# A minibinder against the UPF0102 protein NOG11_13320

The target was the UPF0102 protein NOG11_13320 from Alphaproteobacteria, possibly a single domain of it, and the starting design was a 76-residue minibinder.

Target sequence: MPAPSRFARQKAEARGRLAELAAAWLLRLKGYRILAERFQAKGGEIDIVARKGGVLVFVEVKLRRDLETARLAVTDGNQRRIRSAADAWLARHERRADVPLRYDIAAVSPRGLRHIKDAFR

Starting design: EENWFNEGDFDGLHDGNRELVREFKRRFRRLKRMLRRALRSGASRRTIRRIIIRLILTVLDFLRKLEEKDEEERRQ

Modelled complex:
């Protein structure tokens, strides 16, 4: 496979930002408070950090053509990186270590959205 | 302004998509202003939810149009 051009990469990045925007508003619609977007830490990144009902939720956004495969797109290695970034979030922004946590996926396509709660641990 | 996008976020879309980007920005900004007004005026939860749904649908519509434009360009 030839390497993607600079324009192809920039297009993919722009579409990813649109997916994150739609996901963030879906979460707001569902009553979540968005605490951060694209939170970066040494060991990983979290697309959206949100809170609802005392639960801190870390959301991975996936732009997919087929929403049914979104859960499979988050590998074991990706999960470890997300958990690492979540630990960094807690160290920086939460004084208490016992905050309930949840890891979700927001799957986005041009035809719809799917919010998968508790997608991994 | 909860930075729902930055000026550079759409640089990779500027070629044949300038009008699509401009239309999207216009529609999205209008809905954001409408939402702000509704929140300040104490509008019902139903009204707030309707505006948010329109924001989401506007983003999805833009994604769909971008996909259609890319497909059209590949056929040319």
């Amino acid at each position: 496979m030839p390497a993607p051009s600079r324009f192809a990469r920039q297009k993919a990045e722009a579409r990813g930002r649109l997916a994150e925007l739609a996901a963030a508003w879906l979460l707001r619609l569902k009553g979540y408070r968005i605490l951060a977007e694209r939170f970066q830490a040494k060991g990983g990144e979290i697309d959206i950090v949100a809170r609802k009902g005392g639960v801190l939720v870390f959301v991975e956004v996936k732009l997919r053509r087929d929403l049914e495969t979104a859960r499979l797109a988050v590998t074991d290695g990706n999960q470890r990186r997300i958990r690492s970034a979540a630990d960094a979030w807690l160290a920086r922004h939460e004084r208490r270590a016992d905050v309930p946590l949840r890891y979700d996926i927001a799957a986005v396509s041009p035809r719809g959205l799917r919010h998968i709660k508790d997608a991994f641990r | 302004e909860e930075n729902w996008f930055n000026e550079g976020d759409f640089d990779g879309l500027h070629d044949g998509n300038r009008e699509l980007v401009r239309e999207f920005k216009r529609r999205f900004r209008r809905l954001k202003r409408m939402l702000r007004r509704a929140l300040r005026s104490g509008a019902s939860r139903r009204t707030i939810r309707r505006i948010i749904i329109r924001l989401i649908l506007t983003v999805l519509d833009f994604l769909r149009k971008l996909e259609e434009k890319d497909e059209e360009e590949r056929r040319q």

The binder laid an N-terminal loop and two helices against a largely helical site. Its second helix supplied most of the contacts, with Ile52, Leu55, Ile56, Val59, Leu60, Phe62 and Leu63 covering a hydrophobic face that included the target's Leu18, Leu21, Ala22, Trp25, Leu26, Leu29 and Leu113. From helix 1, Phe24, Phe28 and Leu35 met the target's Leu18, Leu21 and Trp25, respectively. At the charged end of the site, binder Asp9 formed a salt bridge with target Arg17, and binder Asp70 with target Lys11 and Arg15.

All structures and outcomes here came from computation, and none was measured in an experiment. Each trial changed the working design, meaning the best so far, and was compared with it.

## Along helix 2 and the loop

Trial 1 made R49D. Binder Arg49 had rested against target Leu29 and hydrogen-bonded to its backbone. The variant ranked about the same and was not kept. Asp49 still touched Leu29 without the hydrogen bond, while binder Asp15 picked up target Phe7. The bond at this edge of the site appeared dispensable.

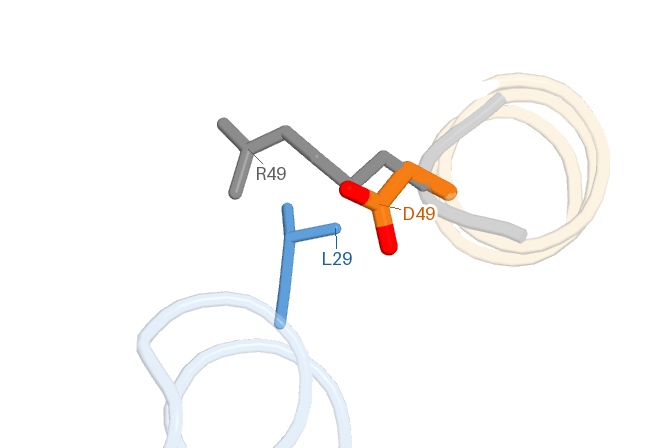
R49D beside target Leu29, with the old side chain in gray, the new one in orange and the target in blue. In every panel, a dashed line is a polar contact in that particular model; only those that persist from model to model count as bonds in the text.

Trial 2 combined G12D/I56L. Gly12 in the binder's loop had only grazed target Gln10, whereas Ile56 sat against the target's Trp25, Leu26 and Leu113. The pair ranked far worse and was dropped. Asp12 now met Gln10, and Leu56 kept the old partners and added target Ala22. Binder Val59 lost Ala22, and Phe10 gained target Ala14. The loop may have needed glycine's flexibility, or leucine's different branching may have upset the packing, but the trial could not separate the two.

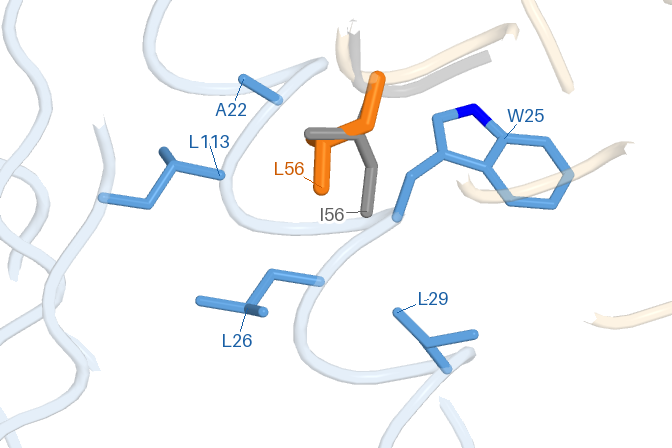
I56L among target Ala22, Trp25, Leu26, Leu29 and Leu113.

Trial 3 shortened an acidic side chain with E67D. Binder Glu67 had lain just within reach of the target's Arg15, Arg65, Pro110 and Arg111. The ranking hardly moved, and the glutamate stayed. Asp67 formed a salt bridge with Arg15, which perhaps added little because binder Asp70 already paired with that arginine.

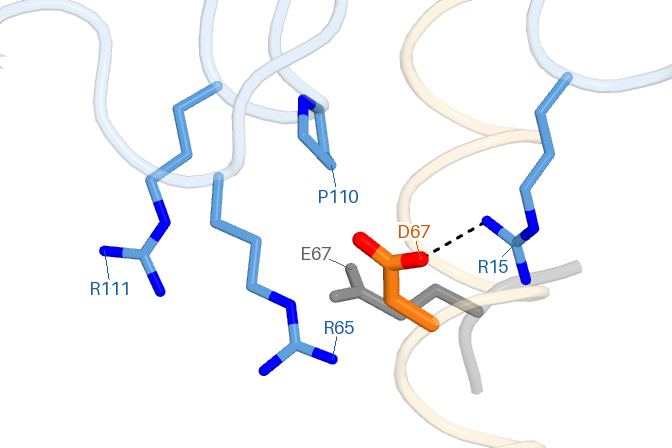
E67D with target Arg15, Arg65, Pro110 and Arg111.

In trial 4, L13Y replaced a loop leucine that had leaned on the target's Lys11 and Ala14. This ranked level with the working design and was not adopted. Tyr13 touched Lys11 and hydrogen-bonded to its backbone but left Ala14, and binder Val59 lost target Leu21. The polar gain may have just offset the lost packing.

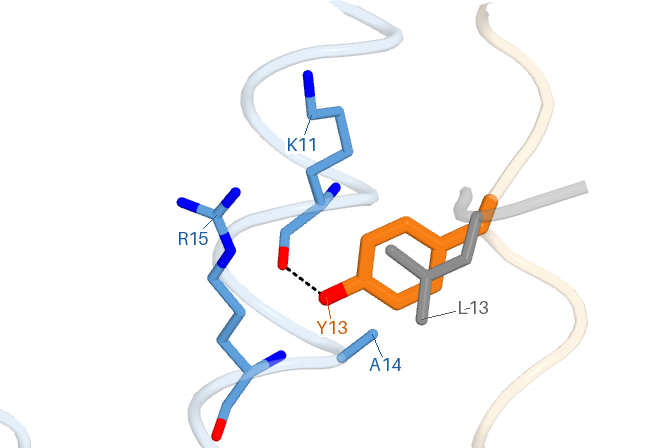
L13Y near target Lys11, Ala14 and Arg15.

## The hydrophobic face and its borders

Trial 5 introduced F24W/R64F. Binder Phe24 had lain against target Leu18, and Arg64 had brushed target Pro110. The result ranked far worse and was discarded. The binder adopted a different pose, in which Trp24 had no stable partner and Phe64 sat among the target's Arg15, Leu63, Arg65 and Pro110. Tryptophan may have fitted poorly at Leu18, or the new phenyl ring may have drawn the binder into a less favorable position.

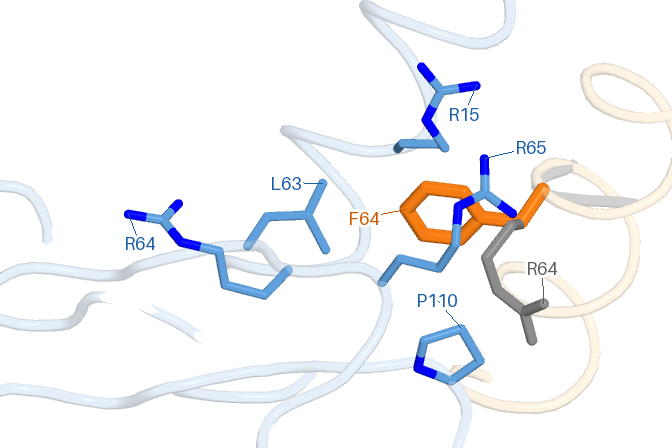
R64F with target Arg15, Leu63, Arg64, Arg65 and Pro110, the old binder overlaid on the new pose.

Trial 6 paired F24V/I56M, changing the binder's contact with target Leu18 and its contact with Trp25, Leu26 and Leu113. It ranked far worse, so the working design stood. Met56 kept those partners and reached target Leu29, but Val24 no longer held Leu18. The binder's Phe28, Leu35 and Ile53 also came away from the target's Leu21, Trp25 and Leu29, respectively. The losses along helix 1 suggested that it had loosened from the target, although either change could have been responsible.

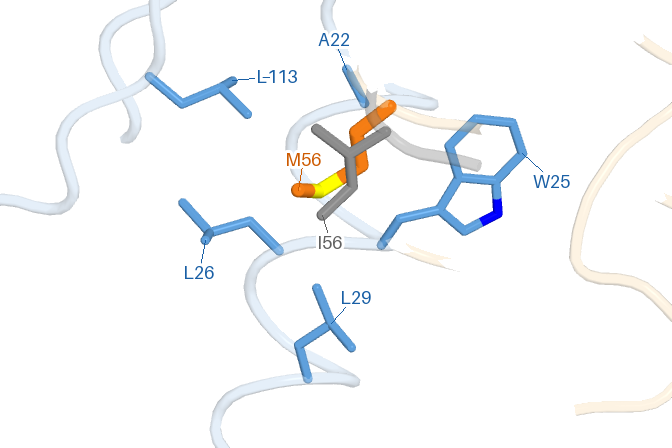
I56M among target Ala22, Trp25, Leu26, Leu29 and Leu113.

Trial 7 trimmed the side chain lying over the target's Trp25 and Leu29 with I52A. The design ranked about the same and was set aside. Ala52 still touched both residues, though binder Ile53 lost Leu29 and Val59 lost target Leu21 and Ala22. Position 52 seemed close enough to the target for a methyl group to suffice.

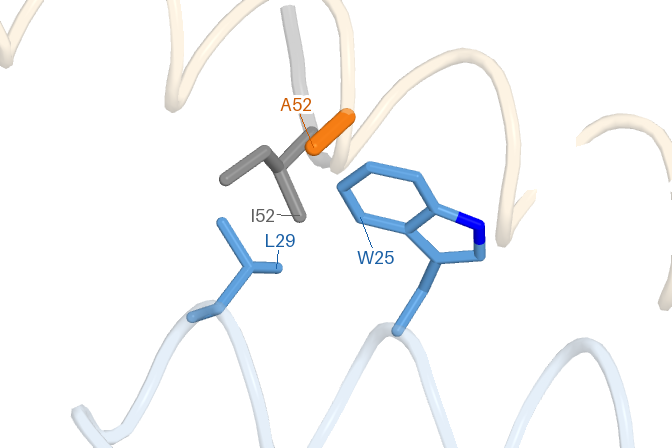
I52A against target Trp25 and Leu29.

Trial 8 installed two tryptophans, F62W/L66W. Binder Phe62 had contacted target Leu18, and Leu66 had skimmed Arg15 and Leu18 on the same target helix. This variant ranked worse and was not retained. Trp62 stayed on Leu18, while Trp66 spread across the target's Lys11, Ala14, Arg15 and Leu18. Binder Asp15 gained target Phe7, and Val59 lost target Leu21. Two large rings a turn apart may have crowded this region despite covering more of it.

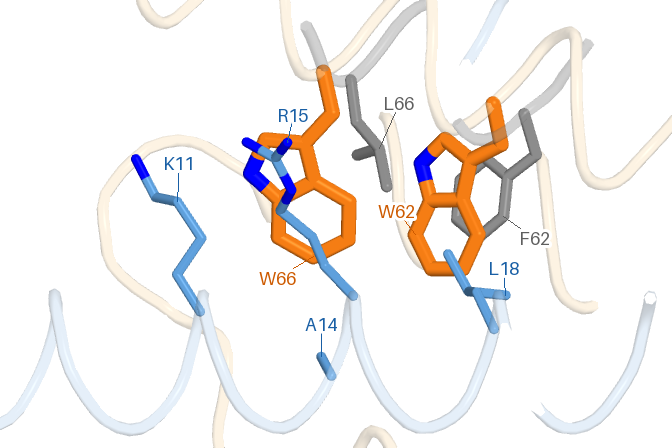
L66W and F62W beside target Lys11, Ala14, Arg15 and Leu18.

Trial 9 changed neighbors with L55I/I56W. Both binder residues had touched target Trp25, and Ile56 had also reached Leu26 and Leu113. The combination ranked worse and was left behind. Ile55 kept Trp25. Trp56 met the target's Ala22, Trp25 and Leu26 and hydrogen-bonded to the Ala22 backbone, but both it and binder Leu60 lost Leu113. Farther off, binder His14 gained target Phe7, and Glu67 and Glu73 formed salt bridges with target Arg15 and Lys11, respectively. The indole may have held helix 2 away from Leu113, though a cost from Ile55 could not be excluded.

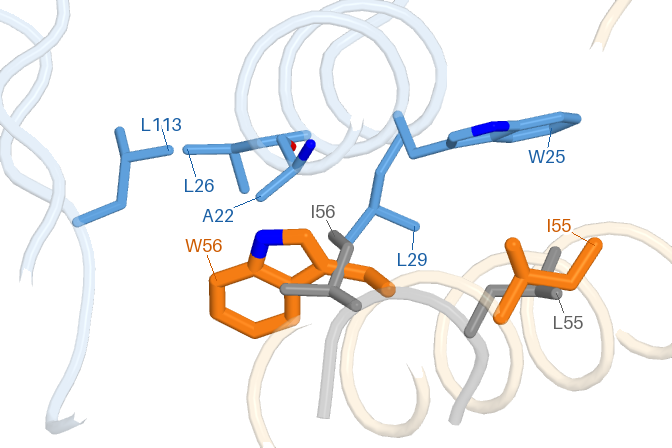
I56W and L55I with target Ala22, Trp25, Leu26, Leu29 and Leu113.

## The charged end and the rim

Trial 10 tested D70L, at the binder aspartate that bridged the target's Lys11 and Arg15. It ranked worse, and the aspartate remained. Leu70 kept only a nonpolar contact with Lys11. Binder Glu67 and Glu73 took over the salt bridges to Arg15 and Lys11, while Ile56 lost target Leu113. The substitutes apparently could not match a carboxylate placed to serve both basic side chains.

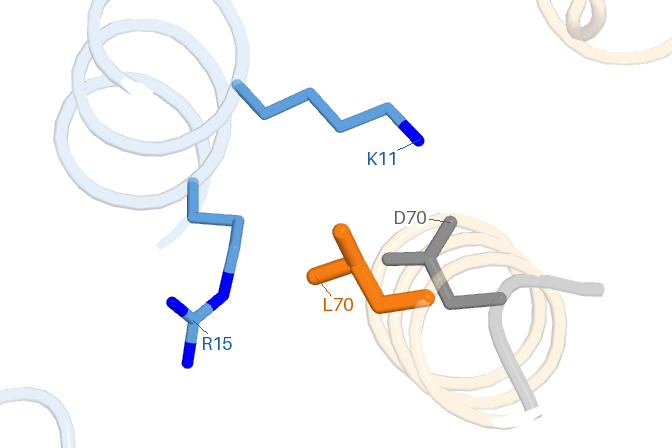
D70L facing target Lys11 and Arg15.

Trial 11 made L35V, where helix 1 of the binder met target Trp25. The ranking was essentially unchanged, and leucine was retained. Val35 fell short of a lasting contact, and binder Val59 lost target Leu21 and Ala22. With other binder residues also covering Trp25, this contact was probably secondary.

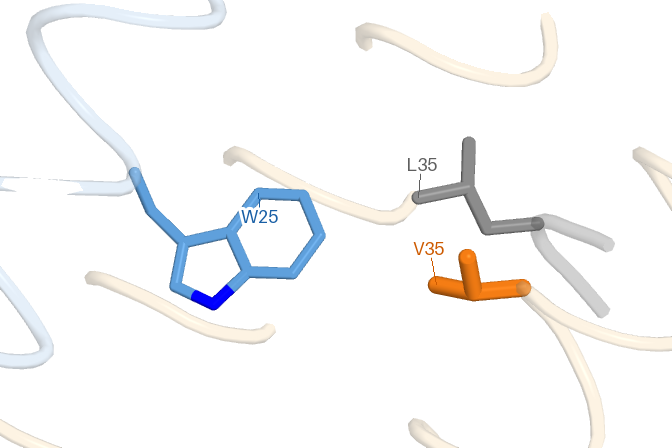
L35V near target Trp25.

In trial 12, E73S removed a binder acid that had only glanced off target Lys11. The variant ranked on a par with the working design and was not taken forward. Ser73 had no persistent target contact, and binder Ile56 lost target Leu113. Glu73 had likely contributed little while Asp70 was present.

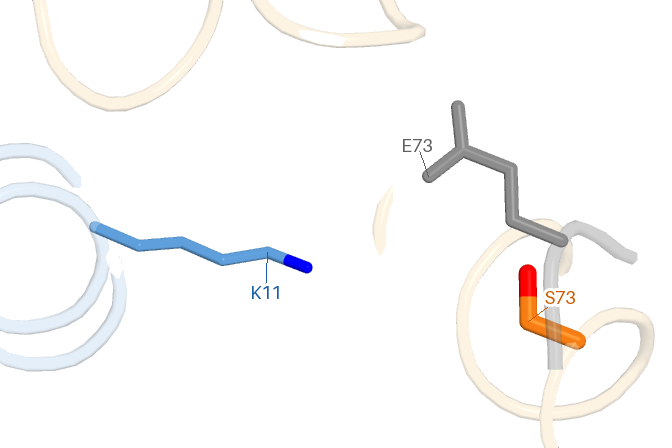
E73S near target Lys11.

Trial 13 applied R64S to the binder arginine at the fringe of target Pro110. It ranked no better or worse, and the working design was unchanged. Ser64 made similarly faint contact with the proline. The arginine therefore looked unnecessary, suggesting that its removal alone had not caused the drop in trial 5.

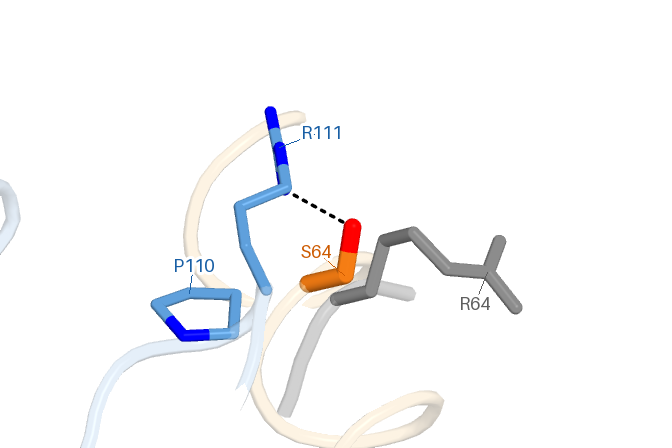
R64S beside target Pro110 and Arg111.

## The loop, helix 1 and the far end of helix 2

Trial 14 made F10Y/H14I in the binder's loop. Phe10 had touched target Leu18, and His14 had no consistent target partner. The pair ranked better and became the working design. Tyr10 remained on Leu18, and Ile14 also stayed clear of the target, so the contacts did not explain the gain. A better-settled loop was one possibility, but neither change was tested alone.

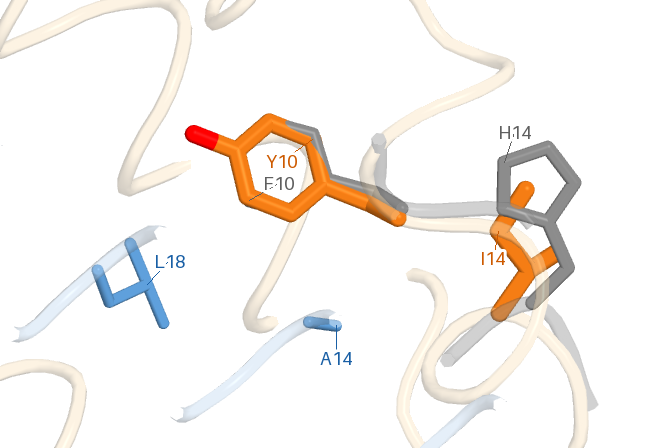
F10Y and H14I with target Ala14 and Leu18.

Trial 15 combined F24M/R64F. In the working design, binder Phe24 lay on target Leu18 and Arg64 now rested on target Pro110. The variant ranked far worse and was rejected. As in trial 5, the pose changed, position 24 lost its hold, and Phe64 settled among the target's Arg15, Leu63, Arg65 and Pro110. The repeat made Phe64 a plausible cause of the shift. However, tryptophan, valine and methionine at position 24 had all lost Leu18, so losing Phe24 could also have explained the ranking.

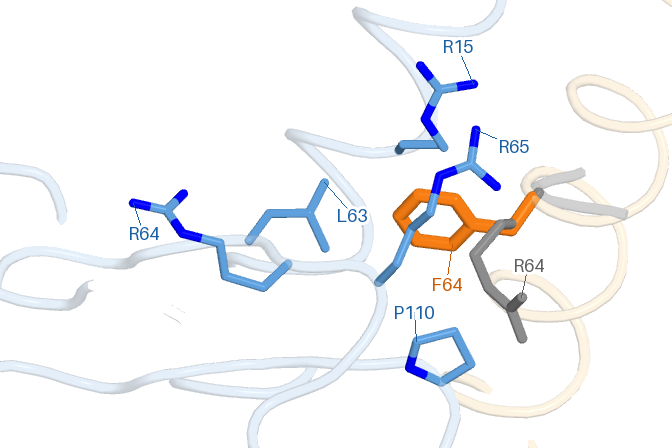
R64F with target Arg15, Leu63, Arg64, Arg65 and Pro110, the old binder superimposed on the new pose.

Trial 16 changed the binder's C-terminal residue, which had no regular contact with the target, through Q76R. It ranked about the same and was not kept. Arg76 was likewise out of contact, probably too remote to matter, although a salt bridge appeared between binder Glu71 and target Arg65.

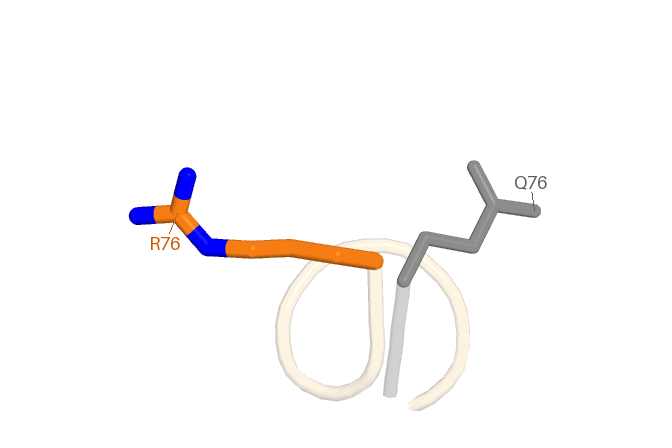
Q76R, with no target residue near enough to be drawn.

Trial 17 made F28H, at the helix 1 ring that lay against target Leu21. This ranked better and was carried forward with F10Y/H14I. His28 preserved the Leu21 contact and added a hydrogen bond to target Trp25. Histidine likely suited the spot because it offered a flat ring to the leucine and a nitrogen able to accept a bond from the tryptophan's indole NH.

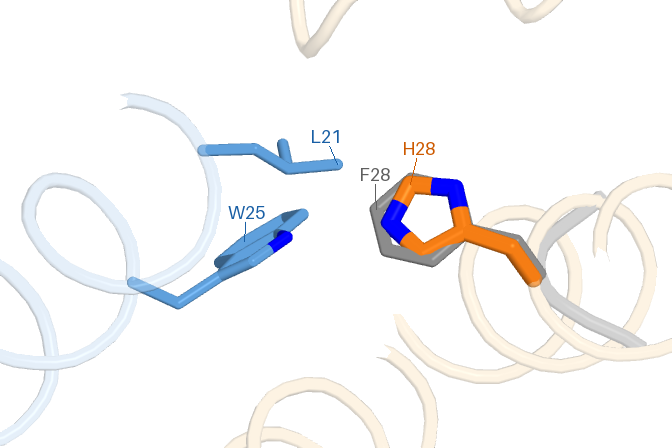
F28H with target Leu21 and Trp25.

Trial 18 brought together L35A/L66K. Binder Leu35 had touched target Trp25, while Leu66 had lightly contacted target Arg15 and Leu18. The design ranked far worse and was abandoned. Ala35 did not reach Trp25, and Lys66 only grazed the target's Ala14 and Leu18. Binder Tyr10 gained target Leu21 as Phe5 lost it, and the salt bridges from binder Asp9 to target Arg17 and from binder Glu67 to target Arg111 disappeared. Since Val35 had given up Trp25 without penalty, suspicion fell on a lysine near the target's basic patch, though alanine's greater loss of bulk might also have mattered.

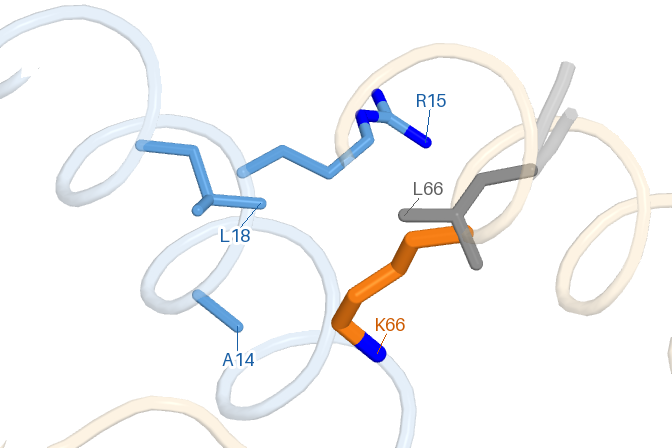
L66K near target Ala14, Arg15 and Leu18.

## The resulting complex

The best design overall carried F10Y/H14I/F28H. It ranked better than the start, and its interface was predicted with confidence.

Final design: EENWFNEGDYDGLIDGNRELVREFKRRHRRLKRMLRRALRSGASRRTIRRIIIRLILTVLDFLRKLEEKDEEERRQ

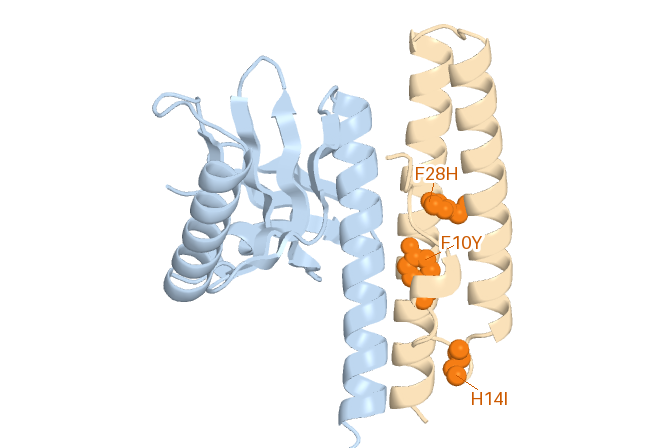
The whole final complex, with the target in pale blue, the binder in pale orange and the side chains that differ from the start as orange spheres.

## What this target wants from a binder

The predictions favored a continuous hydrophobic stripe over the target's helix from Leu18 to Leu29, extending to Leu113. In the final model, the binder's Ile52, Ile53, Leu55, Ile56, Val59, Leu60, Phe62 and Leu63 supplied it, with Phe24 joining from helix 1. Ile56 and Phe24 looked worth preserving, as every variant replacing either ranked worse or far worse, though always alongside another change.

The clearest preferences, each shown by a single change, were polar. At binder position 28, a histidine that touched target Leu21 and hydrogen-bonded to Trp25 outranked phenylalanine. At position 70, an aspartate bridging target Lys11 and Arg15 outranked leucine. The final model also paired binder Asp9, Glu67 and Glu71 with target Arg17, Arg111 and Arg65, respectively, consistent with a preference for acids at this end. In the loop, Tyr10 and Ile14 were favored as a pair.

Binder positions 13, 35, 49, 52, 64, 67, 73 and 76 each tolerated a single substitution without gain. The predictions argued against removing the charge at 70 and, less firmly because the changes came in pairs, against tryptophans at 56, 62 and 66, phenylalanine at 64, lysine at 66 and aspartate at 12. Extra contacts alone did not reliably improve the ranking, and the computed results favored side chains that fitted without disturbing their neighbors' hold on the target.